Reading a Helical Minibinder Against a TrmB-Type Regulator

The target is a sugar-specific transcriptional regulator, TrmB, from Haloplanus; the chain shown may be one domain of it. Both the structures and the outcomes below are computed, not measured, so whether any of these designs really binds is unknown.

Target sequence: MPETQTIRGRPPTSFDVPNELTASESKLVYLFVAVSDGATVDDLHASLDMSKLTLFPVLETLSERGLVDHVDGEYVPASAS

The starting design is a minibinder of 78 residues, built from five helices.

Starting design: PSVEDARRLVRAGKEHPKAFIRVRDKLADPDASVEELREAVEEFLDLAPISEEGREDLREAGPRMAAHFIVGLYRRNN

A model of the two together, with the target as the first chain:
Amino acid sequence: MPETQTIRGRPPTSFDVPNELTASESKLVYLFVAVSDGATVDDLHASLDMSKLTLFPVLETLSERGLVDHVDGEYVPASAS
Amino acid sequence: PSVEDARRLVRAGKEHPKAFIRVRDKLADPDASVEELREAVEEFLDLAPISEEGREDLREAGPRMAAHFIVGLYRRNN
């Protein structure tokens, strides 16, 4: 089960983290990025009414799960891993 | 929701401009109640045939976030 990480990263950030996406908010962030062919944090902040304090951990989680890539300050949907 | 549900929302904004405009106006109106915004969002979702799971996800997100999502996706297609 463990690949390069013997430990599961940072479990204390969210208490109720499901398999891939934890909440409706995370699903909406991913979908906005995927359908829009990329979005900045400012785009997501304005479009989803989410604080940047909430957005950054969500985007980092999506990136770690291989769902988005962060390129030049813009988040884009990831291709096949 | 799925990428297909999100595409359906964008198309519904073009096909049903009155319902879309009602969502956009209620979202921008500081005097609109949460109930008024929810009503506008639900009316729009009735016209956008997305999956039941997608509708449930938008309801859990709340009417403000759902409205922001609908309006934001439409603007990106424009």

Most of its predicted contacts come from helices 4 and 5. On helix 5, the binder's F69 lies against the target's L28, L31 and L48, while L73 covers the target's F32 and V35. Nearby, M65 rests on E25, L28 and M50, and H68 sits over L48 and D49. Two arginines add charge pairing: R64 with the target's D49, and R76 with D43. R76 also packs on F32 and S36 and hydrogen-bonds to the backbone of G38. On helix 4, L58 meets L28, D57 pairs with K27 and makes a backbone hydrogen bond to S24, and E60 hydrogen-bonds to S24. P1 and A6 touch the greasy patch from the other end of the chain. The pattern is an oily center with charged residues around it.

Each round below changes the current lead, which at first is the starting design.

Round 1. The substitution is R76->K, near the end of helix 5. It comes out level with the current lead in the prediction, so the lead stays as it is. R76 packs on the target's F32 and S36, pairs with D43 and hydrogen-bonds to the backbone of G38. K76 keeps the packing and the salt bridge but loses the hydrogen bond. Lysine's positive charge probably preserves most of what matters here.

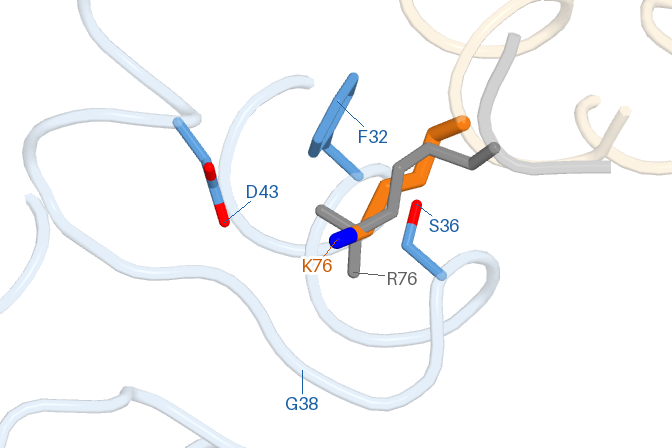
R76->K in close-up, old side chain gray, new one orange, with the target's F32, S36, G38 and D43 in blue. Each close-up shows one of several predicted models, with close polar atoms joined by dashes; the description keeps to bonds found in a majority of the models.

Round 2. Next is F69->W, in the middle of helix 5. The calculation neither favors nor disfavors it, and the lead is unchanged. Both side chains pack on the target's L28, L31 and L48. W69 adds a hydrogen bond to the backbone of L28, and the binder's R76 gains a salt bridge with E74. Tryptophan is also large and aromatic, which may be why it is tolerated; the extra polar contacts bring no predicted gain.

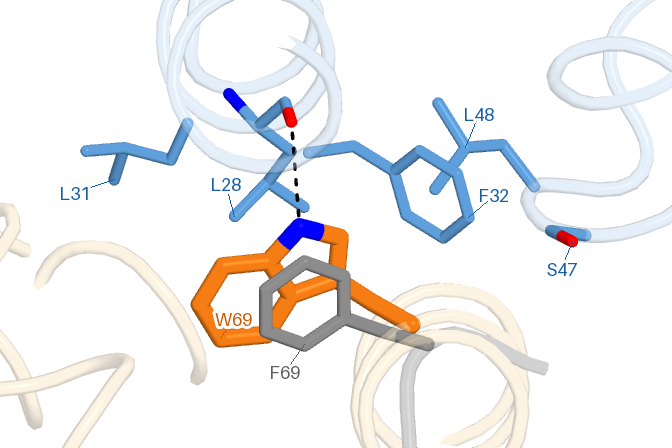
F69->W in close-up, with the target's L28, L31, F32, S47 and L48.

Round 3. Here M65->L changes one oily side chain for another on helix 5. It outperforms the current lead in silico by a plain margin and is carried forward as the new lead. The contacts do not explain why: M65 and L65 both pack on the target's E25, L28 and M50. One possibility is that leucine's more compact shape suits this spot better.

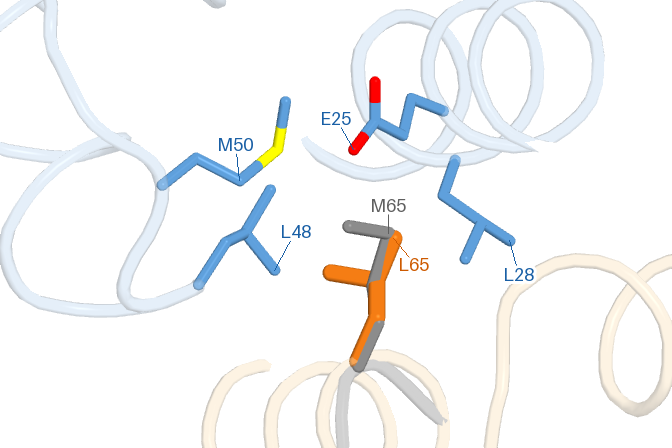
M65->L in close-up, the old binder laid onto the new pose, with the target's E25, L28, L48 and M50.

Round 4. The substitution is H68->R, one turn of helix before G72. It is disfavored by the calculation, and the lead with L65 stays. H68 packs on the target's L48 and D49. R68 keeps both contacts and adds hydrogen bonds to the backbone of A46 and S47, yet still falls behind. The contact picture alone would suggest otherwise, so it does not account for the result.

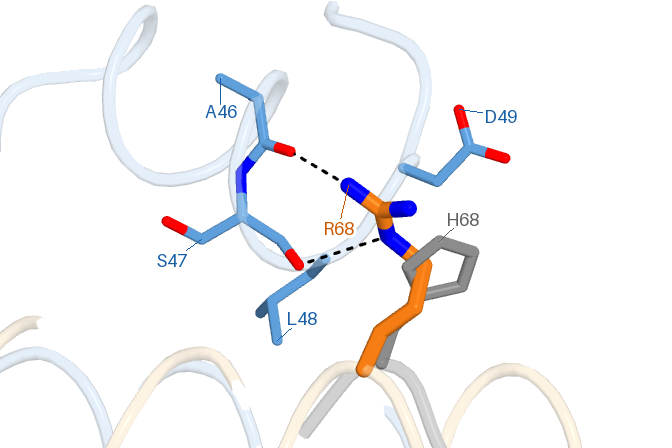
H68->R in close-up, with the target's A46, S47, L48 and D49.

Round 5. Two substitutions arrive together: L47->K on helix 3 and N77->I near the end of helix 5. The pair comes out plainly ahead in the prediction, and both are carried forward. Position 47 has no steady contact with the target before or after. N77 only grazes the target's V35, whereas I77 packs against it, an oily side chain meeting an oily residue. That makes N77->I a plausible contributor, but the two were never separated, so neither can claim the gain.

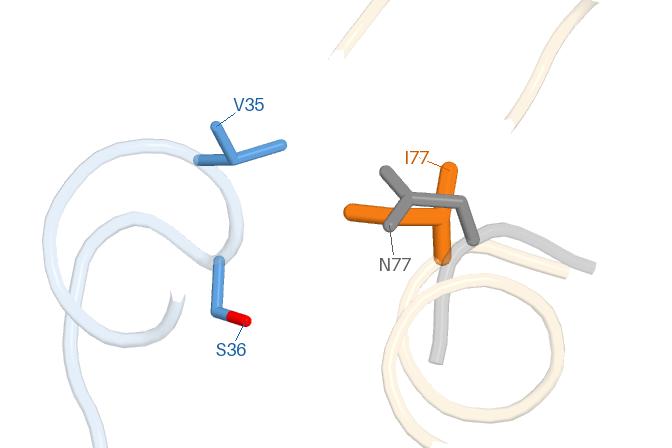
N77->I in close-up, with the target's V35 and S36.

Round 6. On helix 4, E60->D shortens an acidic side chain by one carbon. It is expected neither to help nor to hurt, and the lead holds. In the current lead E60 makes only slight contact with the target's S24, and D60 does the same. With the charge kept and so little contact at stake, a neutral result is unsurprising.

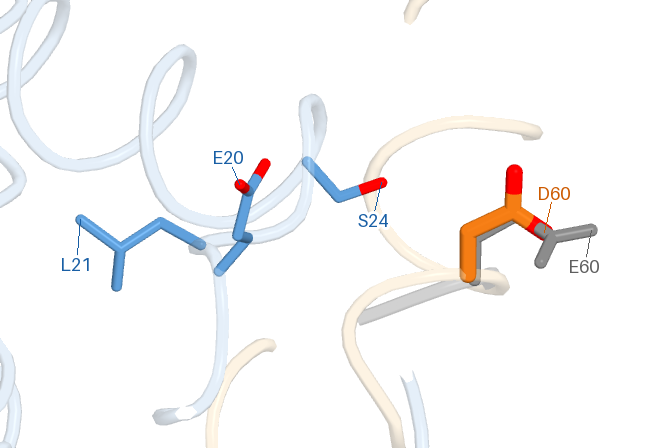
E60->D in close-up, with the target's E20, L21 and S24.

Round 7. V34->D on helix 3 is paired with R76->K. Together they match the current lead in silico, which therefore stays. Position 34 has no steady target contact with either residue. K76 again gives up the hydrogen bond to the backbone of G38 while keeping its packing on F32 and S36 and its salt bridge with D43. P1 gains packing on L28, and I77 on S36. As in the first round, retaining the positive charge may be enough.

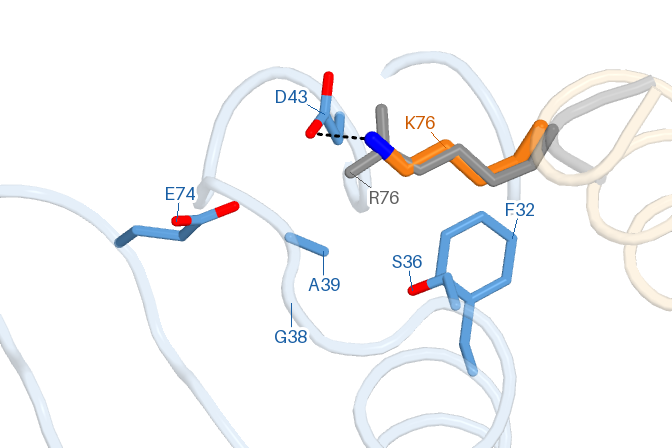
R76->K in close-up, with the target's F32, S36, G38, A39, D43 and E74.

Round 8. D31->G falls in a loop of the binder. The prediction ranks it about even with the current lead, which remains in place. Neither D31 nor G31 has a steady contact with the target, so there is no interface chemistry here to gain or lose.

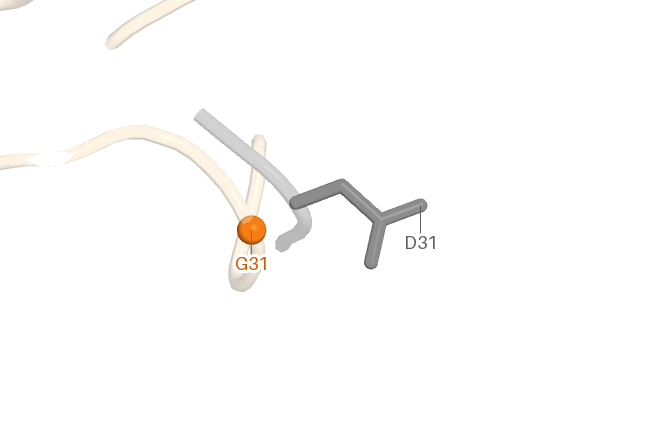
D31->G in close-up, with no target residue close enough to be drawn.

Round 9. H68->R returns, now alongside R76->K. The double variant underperforms in silico, and the lead is kept. R68 packs on the target's L48 and D49 and this time forms a salt bridge with D49. K76 loses the hydrogen bond to G38's backbone but keeps its other contacts, and L65 loses its packing on M50. The round cannot divide the blame, though R76->K is neutral when tried alone.

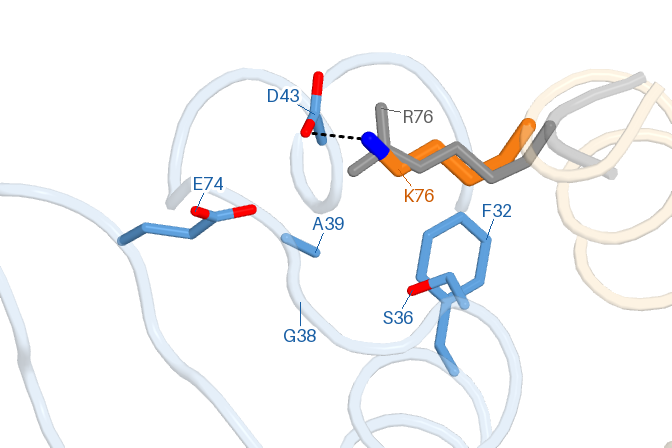
R76->K in close-up, with the target's F32, S36, G38, A39, D43 and E74.

Round 10. This time H68->R is joined by R22->K on helix 2. The pair comes out behind in the prediction, leaving the lead unchanged. Position 22 has no steady target contact in either form. R68 once more packs on L48 and D49 and pairs with D49. Opposite charges meet, yet the predicted ranking still drops, so a new salt bridge is no guarantee of a better design.

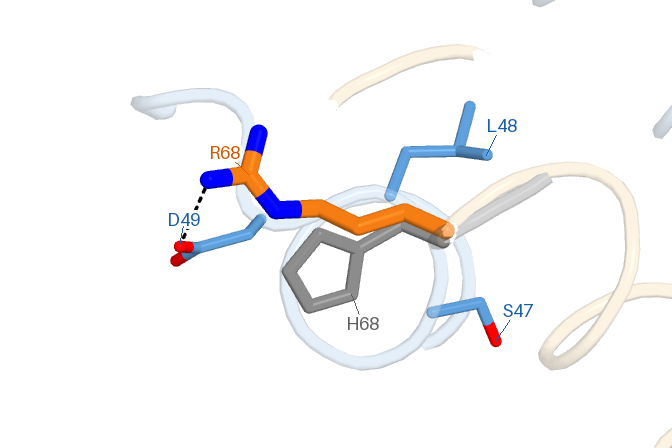
H68->R in close-up, with the target's S47, L48 and D49.

Round 11. F69->D puts an acidic side chain in the middle of helix 5. It is heavily disfavored by the calculation, and the lead stays. In the current lead, F69 packs on the target's L28, L31, F32 and L48. With D69 the model no longer places the binder with confidence, so no new contacts can be read. A small charged group is probably a poor substitute for a large oily ring among those four residues.

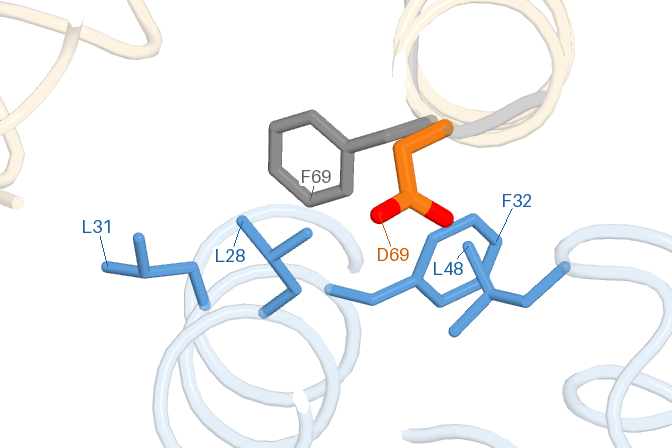
F69->D in close-up, the variant laid onto the earlier design's pose, with the target's L28, L31, F32 and L48.

Round 12. G72->W replaces the smallest residue with the largest, on helix 5. It is expected to hurt, and the lead is retained. G72 hardly meets the target's F32 and S47; W72 packs on F32, V35, S36 and S47, and P1 gains packing on L28. But L73 and R76 both lose their packing on F32, and R76 loses its hydrogen bond to G38's backbone. The added bulk seems to displace contacts its neighbors were already making.

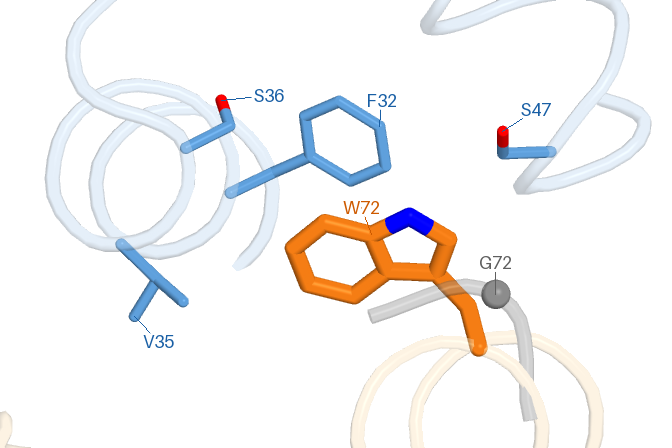
G72->W in close-up, with the target's F32, V35, S36 and S47.

Round 13. Two helix 5 substitutions are combined, F69->L and R76->Q. The combination trails far behind in the prediction, so the lead does not move. L69 still packs on L28, F32 and L48 but loses L31. Q76 keeps only its packing on S36: the contact with F32, the hydrogen bond to G38's backbone and the salt bridge with D43 all go. Small gains by A6 on V35 and A61 on L28 do not make up for it. Uncharged glutamine cannot form a salt bridge, but the two changes cannot be weighed separately.

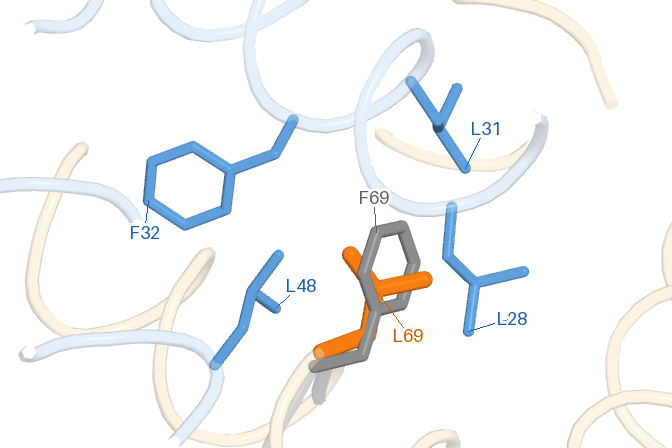
F69->L in close-up, with the target's L28, L31, F32 and L48.

Round 14. F69->K places a long, positively charged side chain at position 69. It underperforms by a wide margin in silico, and the lead remains. As with aspartate, the model finds no placement it trusts, so the packing of F69 on L28, L31, F32 and L48 has no dependable replacement. Lysine is long enough to reach, which suggests that charge, not just size, is the problem.

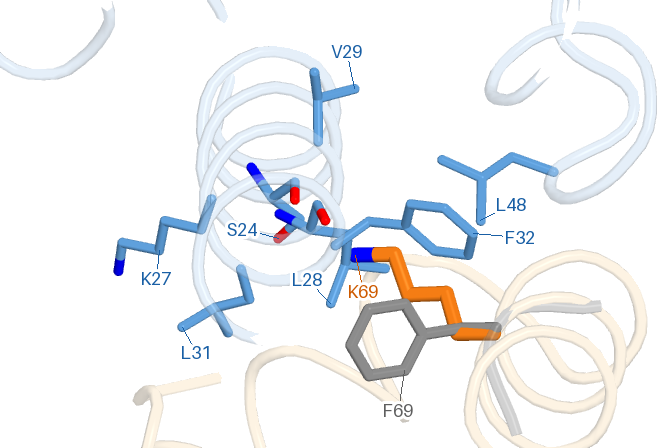
F69->K in close-up, the variant laid onto the earlier design's pose, with the target's S24, K27, L28, V29, L31 and F32 and L48.

Round 15. A6->I on helix 1 is combined with L65->M, which restores the starting residue at 65. The pair is expected to hurt badly, and the lead stands. I6 packs on V35, which A6 only grazes, and M65 covers the same E25, L28 and M50 as L65. P1 gains L28 and R76 a hydrogen bond to S36, while F69 loses L31. Losing L65 fits the earlier preference for leucine, but the contacts do not explain so large a drop, and the share owed to A6->I is unknown.

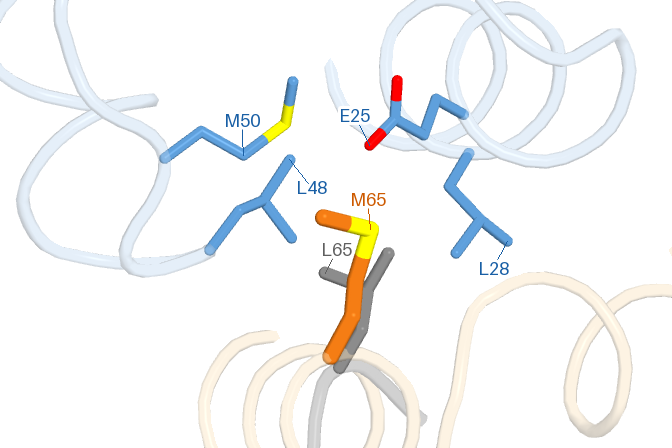
L65->M in close-up, with the target's E25, L28, L48 and M50.

Round 16. L73->F enlarges an oily side chain on helix 5. It falls far behind in the prediction, and the lead is unchanged. Both L73 and F73 pack on the target's F32 and V35; P1 gains packing on L28, and R76 a hydrogen bond to S36. Nothing in these contacts accounts for the drop. Perhaps the bulkier ring fits poorly in a space that suits leucine.

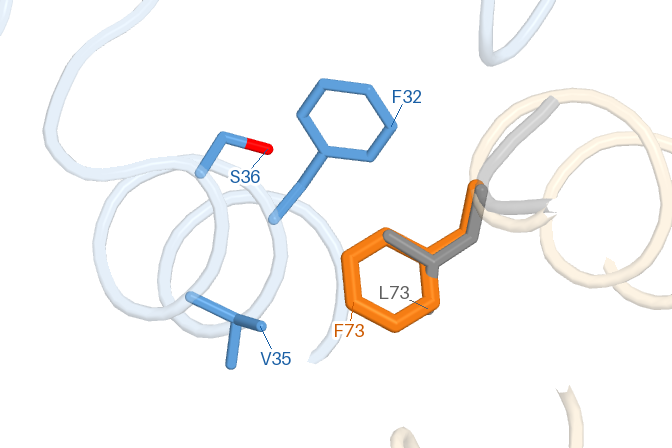
L73->F in close-up, the old binder laid onto the new pose, with the target's F32, V35 and S36.

The best design overall is therefore the lead from round 5, which carries M65->L, L47->K and N77->I. It ranks far ahead of the starting design in the prediction, and its modelled interface is confident.

Final design: PSVEDARRLVRAGKEHPKAFIRVRDKLADPDASVEELREAVEEFLDKAPISEEGREDLREAGPRLAAHFIVGLYRRIN

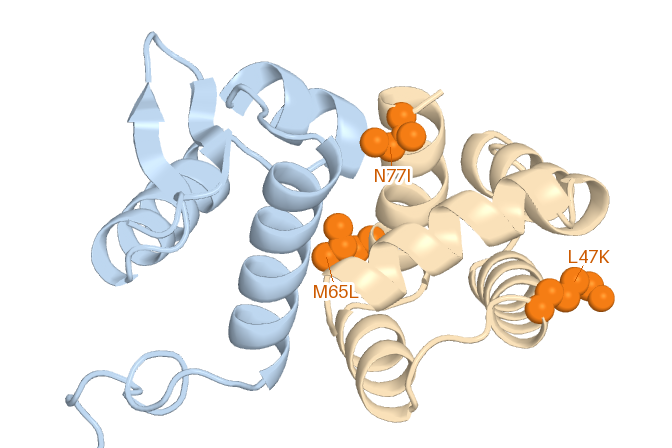
The whole final complex, target pale blue and binder pale orange, with the side chains that differ from the start as orange spheres.

What does this target want from a binder? The predictions favor an oily face on helix 5, set against the target's L28, L31, F32, V35 and L48. Position 69 is its center: it calls for a large aromatic side chain, with phenylalanine and tryptophan ranked alike and charged residues strongly disfavored. Leucine there is unresolved, since it was tried only alongside R76->Q. Position 73 favors leucine over phenylalanine, and position 65 favors leucine over methionine. Isoleucine at 77 looks suitable against V35, though its benefit was never separated from L47->K.

Around that face, position 76 favors a positive charge facing D43; arginine and lysine rank alike, while glutamine was seen only in a poor pair. Position 68 favors histidine over arginine in every round that tested it, even when arginine gains a salt bridge. On helix 4, D57 facing K27 and L58 on L28 persist in the final model, though neither was varied. Position 72 is best left small. The main things to avoid are charge at the oily center and bulk that pushes aside good neighbors. More contacts do not by themselves mean a better predicted binder.